Reshaping a minibinder against anthranilate synthase

The binder covered a patch of anthranilate synthase from Methanomicrobiales where strands, loops and helices brought greasy side chains, exposed backbone and charged groups close together. The structures and binding effects described here were all computed, and none was measured.

Target sequence: MILVVDLCYRPGSLSAYEFVDPITAIIRGTGRDVRTCHSTQVDAALAGDAEAVILCGTALRDQEYAGYPDRFAWIRGCARPVFGICAGLQVIGRAFGGSLTACTEIGMTPVRVVRDDPLFADRASFEAYTLHSIALDPPAELEVLAVSGACVQAVRHRTRPIAGVLFHPEVRNPWVVERFLEYSLH

Starting binder, 70 residues: MMEEIIEEFKKVVKTAYKFSSKELHLAAVELSELAFEYQKSGEDDEEILAELYELADEIREKIEEKEAEN

Computed backbone of the complex, before any changes:
């Protein structure tokens, strides 16, 4: 079972249609079972029961997650694969000591791969859908995998099965989520 | 901050031919939500609100053009 975590400002918001439901559809398309929960409901025990955890993104002005870093403290101790999307990348980065910076990109954004990784195998670049005004200045434990013209777009933890992207793969790059699950669950 | 966001959406309108109808619908929804939140926050400069709504209308026109071509 894959745990999908909703980072929207409250449970049951209409934003889940944009940011959570498409992720669950991608995962189910791989033949895997899905469970969703809100970020206020996830902890080490719930994450430890999952095969992998996906942290979803939020709407452009929904930054409520950024005010509650303790909700995500379980990430540092989690032995399961964890993947962060936009807001989810930001909270992963902060859990490992990174900081958040201003960076605005909306719409079609070219992404350039800068480090070999199974996530982006056989791709030098691709077009992504970005929807963010905040980016991650990654900590030393997270390697940069890809960038846009403005900021870091993908990272991977050096030793843990933890990765994330700042763009929204649920819009036009579902292969990113599919690849993360494929190589992390072998 | 709002200026950067508006400039990014202007680029979406200018390059709308690169987007699917579904992607343009998502952009229009985000603009409408942004305008609503901006007005609600008390940062409700009338010129900014008008520009946000105009951009949403322009994107909806691009959606109609794209769907009419199919």

The binder's first helix lay along target T104 to I106, a connecting loop crossed target G107 and M108, and the second helix reached target E18, R61, Y129, L131, V171 and R172. Each step made several swaps in the parent, the best design so far. Residues belong to the binder unless marked as the target's.

The first step was F9I/E23D/E30Q/E43Q. F9 had rested on target I106, and E23 had lain against target Y129 and V171 while forming a salt bridge with target R172. E30 had touched target L60 and L131 near the like-charged target E18, and E43 had grazed target R61. In this variant, predicted binding was far weaker than in the parent. No reliable pose emerged, so the cause could not be traced.

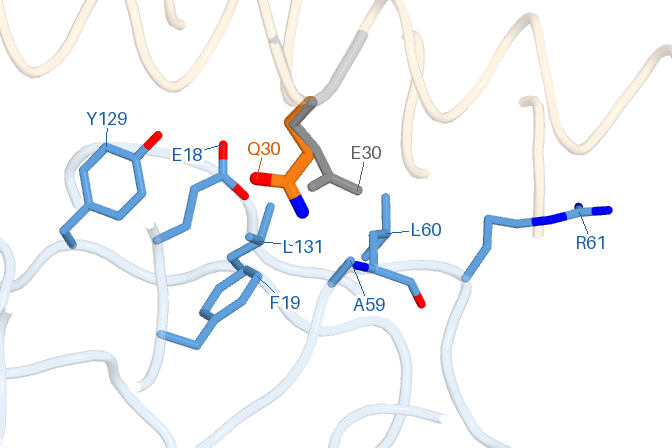
E30Q on the parent's pose near target E18, L60 and L131, with the old side chain gray, the new one orange and target residues blue. Each close-up shows one of several predicted models, with close polar atoms joined by dashes; the description keeps to bonds found in a majority of the models.

L26F/E30Y replaced a leucine lying on target E18 and V171, along with the same E30. The bottom line was essentially unchanged predicted binding, and the parent stayed. F26 kept the leucine's partners, while Y30 settled on target F19, Y129 and L131 but lost the hydrogen bond to target L60's backbone. Gains and losses may have balanced.

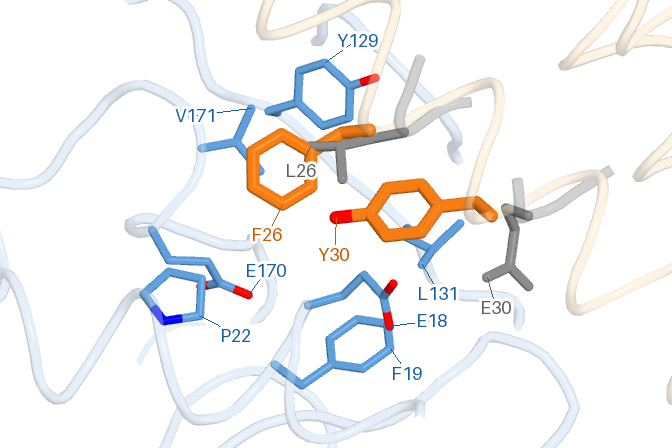
L26F and E30Y beside target E18, F19, Y129, L131 and V171.

E8Q/E23K altered E8, which had lain along target T104 to I106 and hydrogen-bonded to the I106 backbone, and E23, the partner of target R172. Judged against the parent, it conferred greatly diminished predicted binding. The model found no dependable placement. A lysine facing an arginine would replace attraction with repulsion, a plausible cause.

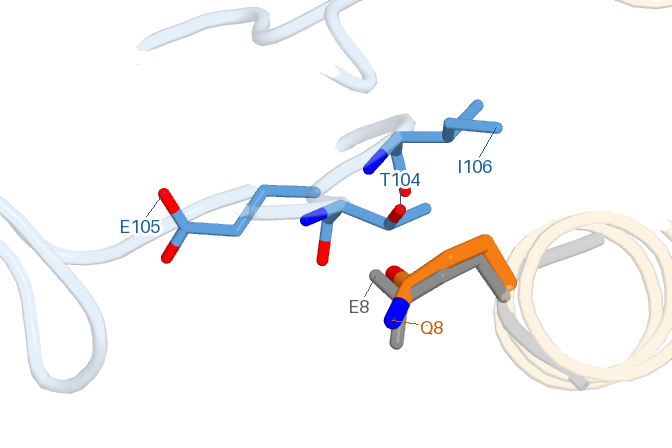
E8Q on the parent's pose beside target T104, E105 and I106.

M1G/E8Q/F19Y/S20T revisited E8 and changed F19, which had covered target G107, M108 and Y129. M1 and S20 had made no lasting contact. This variant was predicted to bind about as strongly as the parent, which was retained. Q8 hydrogen-bonded to the backbone of target T104 and I106, and Y19 to that of target M108, while E4 lost its bond to target T104. The tolerance of Q8 here pointed to E23K as the previous step's likelier problem.

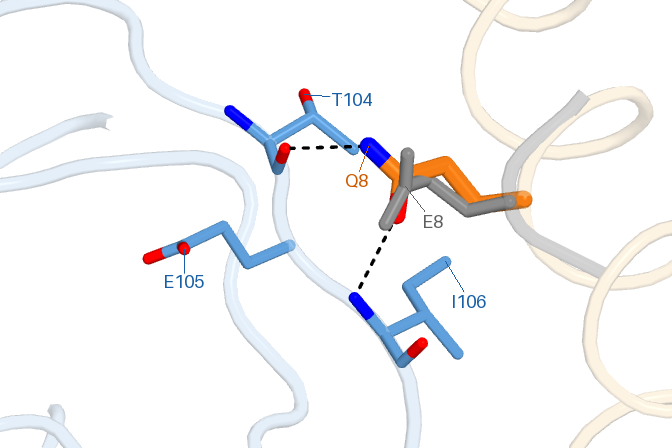
E8Q beside target T104, E105 and I106.

F19Y/K22R paired the same phenylalanine swap with one at K22, which had lacked a steady partner. The upshot was improved predicted binding, and this became the parent. Y19 kept its packing and again bonded to target M108's backbone, R22 formed a salt bridge with target E18, and E30 and E33 no longer crowded that acid. Since F19Y had brought no net gain in other company, the arginine may have mattered more, though it was never tested alone.

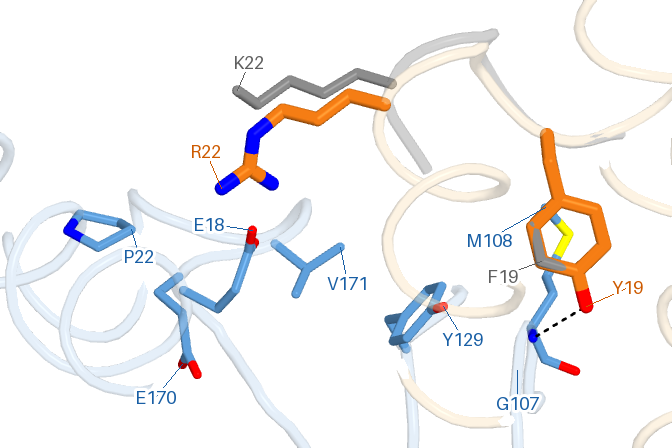
F19Y and K22R among target E18, G107, M108 and Y129.

In I5V/E8H/F9W/A27M, I5 and F9 had both pressed on target L60 and I106, E8 had bonded to the I106 backbone, and A27 had made a backbone hydrogen bond to target Y129. Relative to the parent, the swaps gave much poorer predicted binding. The pose was uncertain, but reshaping three neighbors of target I106 together may have spoiled their fit.

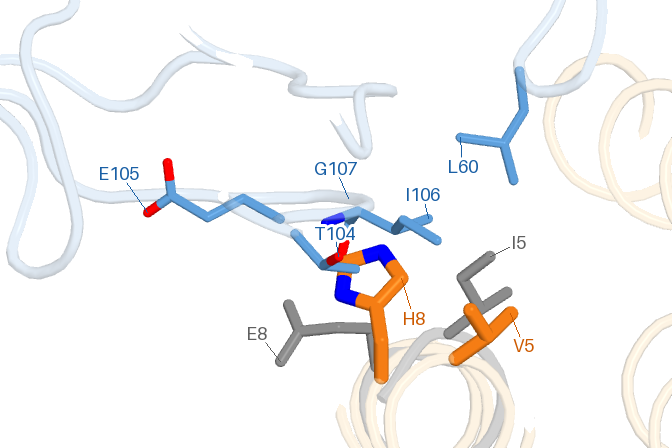
I5V and E8H on the parent's pose near target L60, T104 and I106.

S20P/V29R/E30T/E43D changed three residues with no regular target contact, plus E30, which had touched target A59 and L131 and bonded to the backbone of target L60. In this variant, the modelled association was stronger than in the parent, and all four swaps were carried forward. R29 formed a salt bridge with target E18, while R22 now bonded to target V171's backbone. T30 sat on target L131, P20 brushed target R172, and D43 stayed free. Adding a positive charge and removing a negative one near target E18 probably helped, and proline may have stiffened the loop.

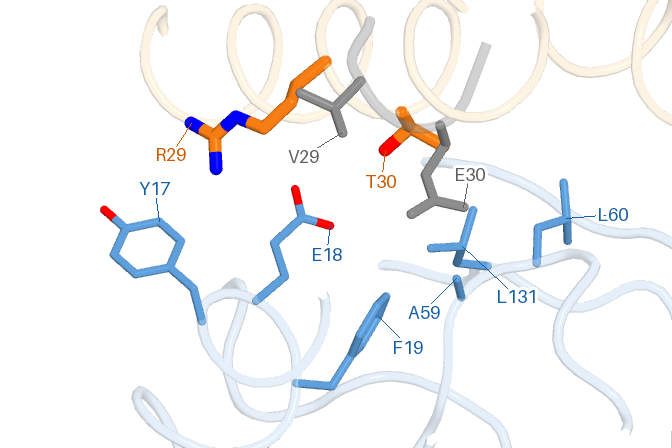
V29R and E30T near target E18, L60 and L131.

E23D/L34I shortened the acid paired with target R172 and replaced a leucine resting on target R61. The net result was far poorer predicted binding, with no trustworthy pose. Aspartate keeps the charge but is one carbon shorter, so it may have fallen short of the arginine. The isoleucine could also have contributed.

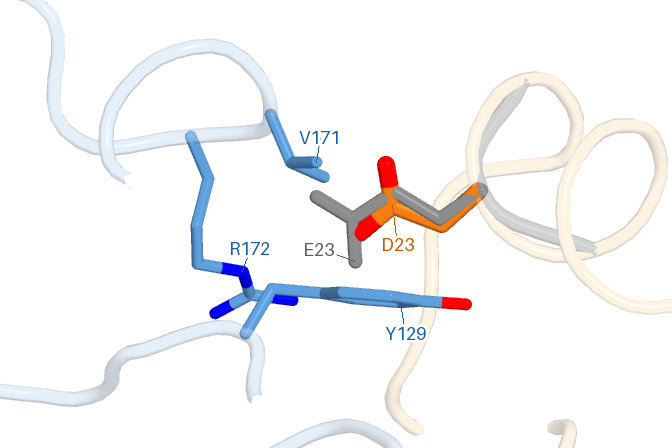
E23D on the new parent's pose beside target Y129, V171 and R172.

E23Q/L34W changed the same partners of target R172 and R61. Compared with the parent, it sharply diminished predicted binding. The binder could not be placed with confidence. Glutamine keeps glutamate's length but cannot form a salt bridge, and tryptophan may have been too bulky.

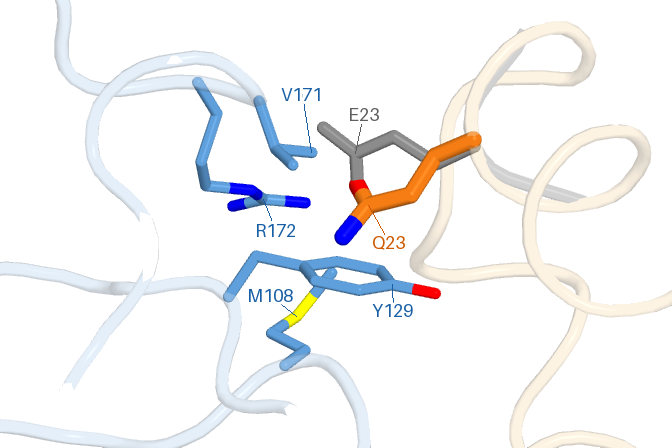
E23Q on the parent's pose near target M108, Y129, V171 and R172.

In E4D/P20S, E4 had touched and hydrogen-bonded to target T104, and P20 had skimmed target R172. The variant's predicted hold was much weaker than the parent's. D4 still touched target T104 without the bond, S20 had no steady partner, and M2, L26 and T30 lost packing on target R61, V171 and L131, respectively. Losing the E4 bond had been tolerated earlier, as had serine at 20, so the contacts did not readily explain so large a drop.

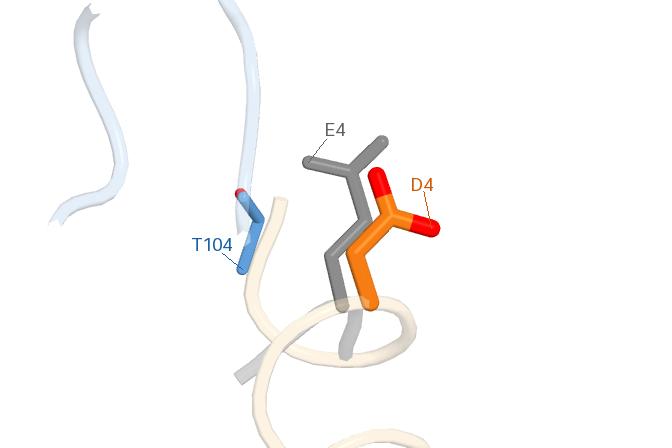
E4D beside target T104.

A27K/R29E replaced an alanine just reaching target Y129 and the arginine paired with target E18. The verdict was much poorer predicted binding, without a credible pose. E29 would have set acid against acid, and lysine may not have fitted the alanine's space.

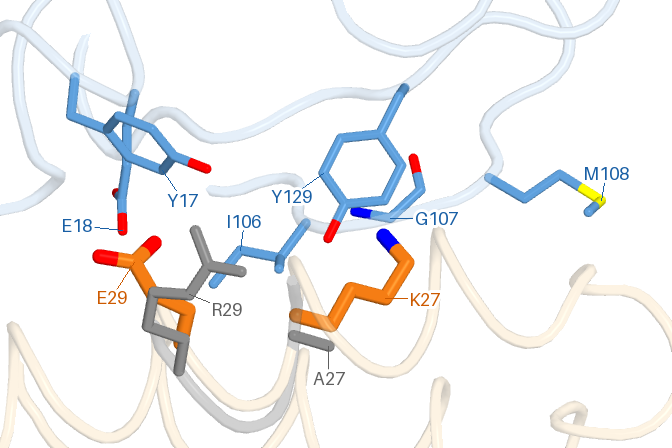
A27K and R29E on the parent's pose near target Y17, E18 and Y129.

E23W/T30I changed the glutamate lying on target Y129, V171 and R172 and the threonine on target L131. Judged against the parent, it conferred far weaker predicted binding. No convincing complex resulted. Position 30 had accepted even tyrosine, so suspicion fell on the large, uncharged ring at 23.

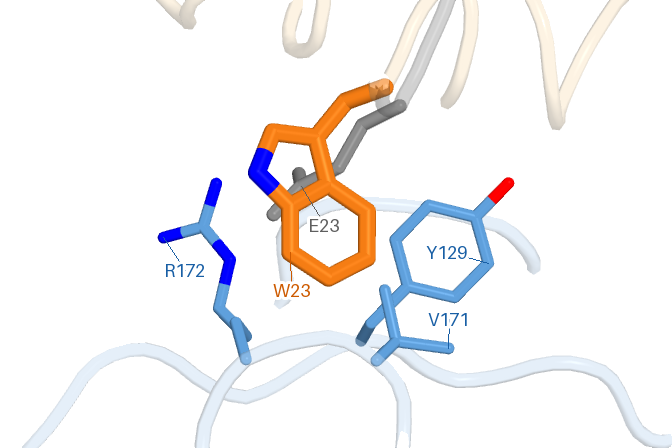
E23W on the parent's pose beside target Y129, V171 and R172.

V12N/R22I/E23D/S41D altered R22, bonded to target V171's backbone, and E23, paired with target R172. V12 had lightly touched target I106 and G107, and S41 target R61. This variant was expected to bind far more weakly than the parent. Its pose was unresolved, but isoleucine cannot make a side-chain hydrogen bond, and the acid had again been shortened.

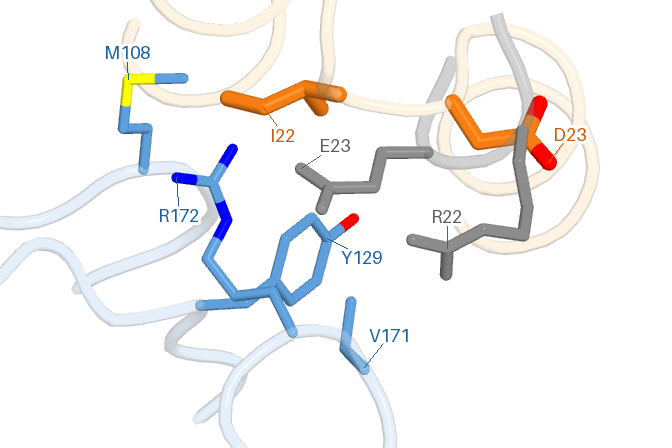
R22I and E23D on the parent's pose near target Y129, V171 and R172.

E8N/V12I/R22F/E23D changed E8 and V12, both by target I106, and the pair holding target V171 and R172. The bottom line was much worse predicted binding. The binder adopted a different pose, with N8 grazing target Y17 and E18, I12 on target L14, F22 on target Y9, and D23 hydrogen-bonded to target Y9 and L14. Disturbing both helices' polar contacts may have released the original pose.

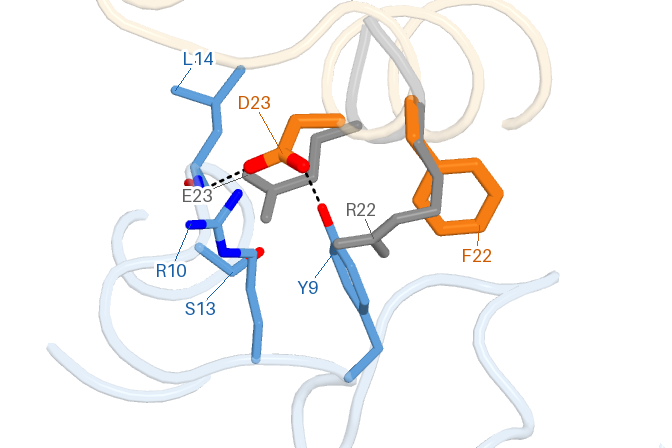
R22F and E23D near target Y9, R10, S13 and L14, with the old binder laid onto the new pose.

V12N/R22M/R29Y/L34D replaced V12, at the edge of target I106, R22 on target V171, R29 on target E18, and L34 on target R61. Set against the parent, it greatly reduced predicted binding. No firm pose was found. Losing both arginines would have removed their polar contacts and left the second helix more acidic near target E18.

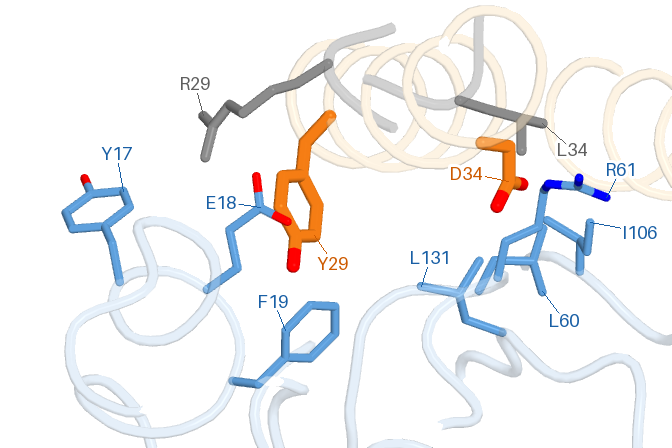
R29Y and L34D on the parent's pose near target E18, L60 and R61.

In I5L/P20D/L26F/A27V, I5 had spanned target L60 and I106, and L26 target Y129 and V171, while P20 and A27 had only brushed target R172 and Y129, respectively. The variant's computed binding was weaker than the parent's. L5 kept only target L60, F26 only target V171, and D20 had no steady contact. V27 packed on target Y129, but E23 slipped off it. The new shapes apparently fitted less well, although no single swap could be blamed.

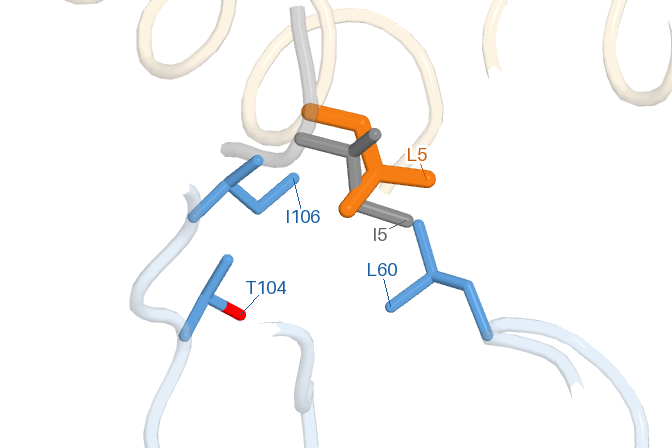
I5L beside target L60, T104 and I106.

E8F/R29I replaced the side chains bonded to target I106's backbone and target E18. The outcome was far poorer predicted binding, with the pose left in doubt. Neither greasy replacement could make those bonds. Earlier parents had managed with valine at 29, making E8F the likelier cause.

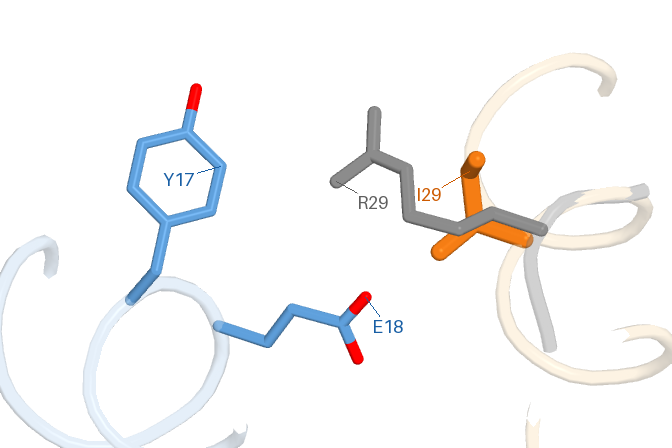
R29I on the parent's pose beside target Y17 and E18.

E4Y/Y19I changed E4, bonded to target T104, and Y19, which had covered target G107 and M108 and bonded to the latter's backbone. Measured only by prediction against the parent, it conferred greatly diminished binding. No reliable pose was available. Isoleucine lacks both the flat ring and the hydroxyl, which may have mattered, though E4Y could share the blame.

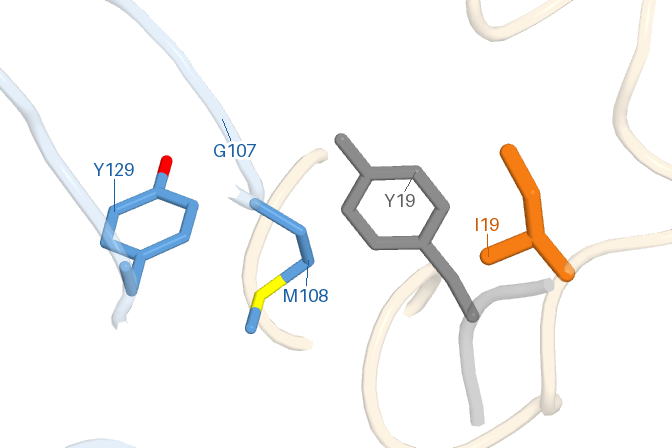
Y19I on the parent's pose beside target G107, M108 and Y129.

The best design overall came from the seventh step and carried F19Y/S20P/K22R/V29R/E30T/E43D. It was predicted to bind far better than the start, with a confidently modelled interface.

Final binder: MMEEIIEEFKKVVKTAYKYPSRELHLAARTLSELAFEYQKSGDDDEEILAELYELADEIREKIEEKEAEN

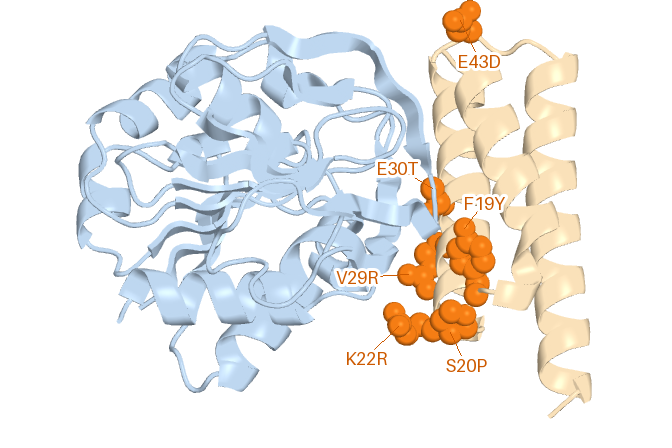
The final complex, with the target pale blue, the binder pale orange and side chains differing from the start as orange spheres.

The predictions favored glutamate at 23, whose length and charge suited target R172. Every variant that changed it fared far worse, though each carried other swaps too. They also favored arginines at 22 and 29, serving target V171's backbone and target E18, and an aromatic ring at 19 over target G107 and M108, with tyrosine adding a hydrogen bond. The first helix did best with I5 and F9 on target I106, glutamate at 4 by target T104, and glutamate or glutamine at 8 to reach the target backbone. L26, T30 and L34 supplied packing on target V171, L131 and R61, and the best design had proline in the loop at 20. The changes to avoid, by these predictions, were extra acid near target E18, long side chains at 27, and shorter or greasy replacements for the long polar residues that reached into this surface.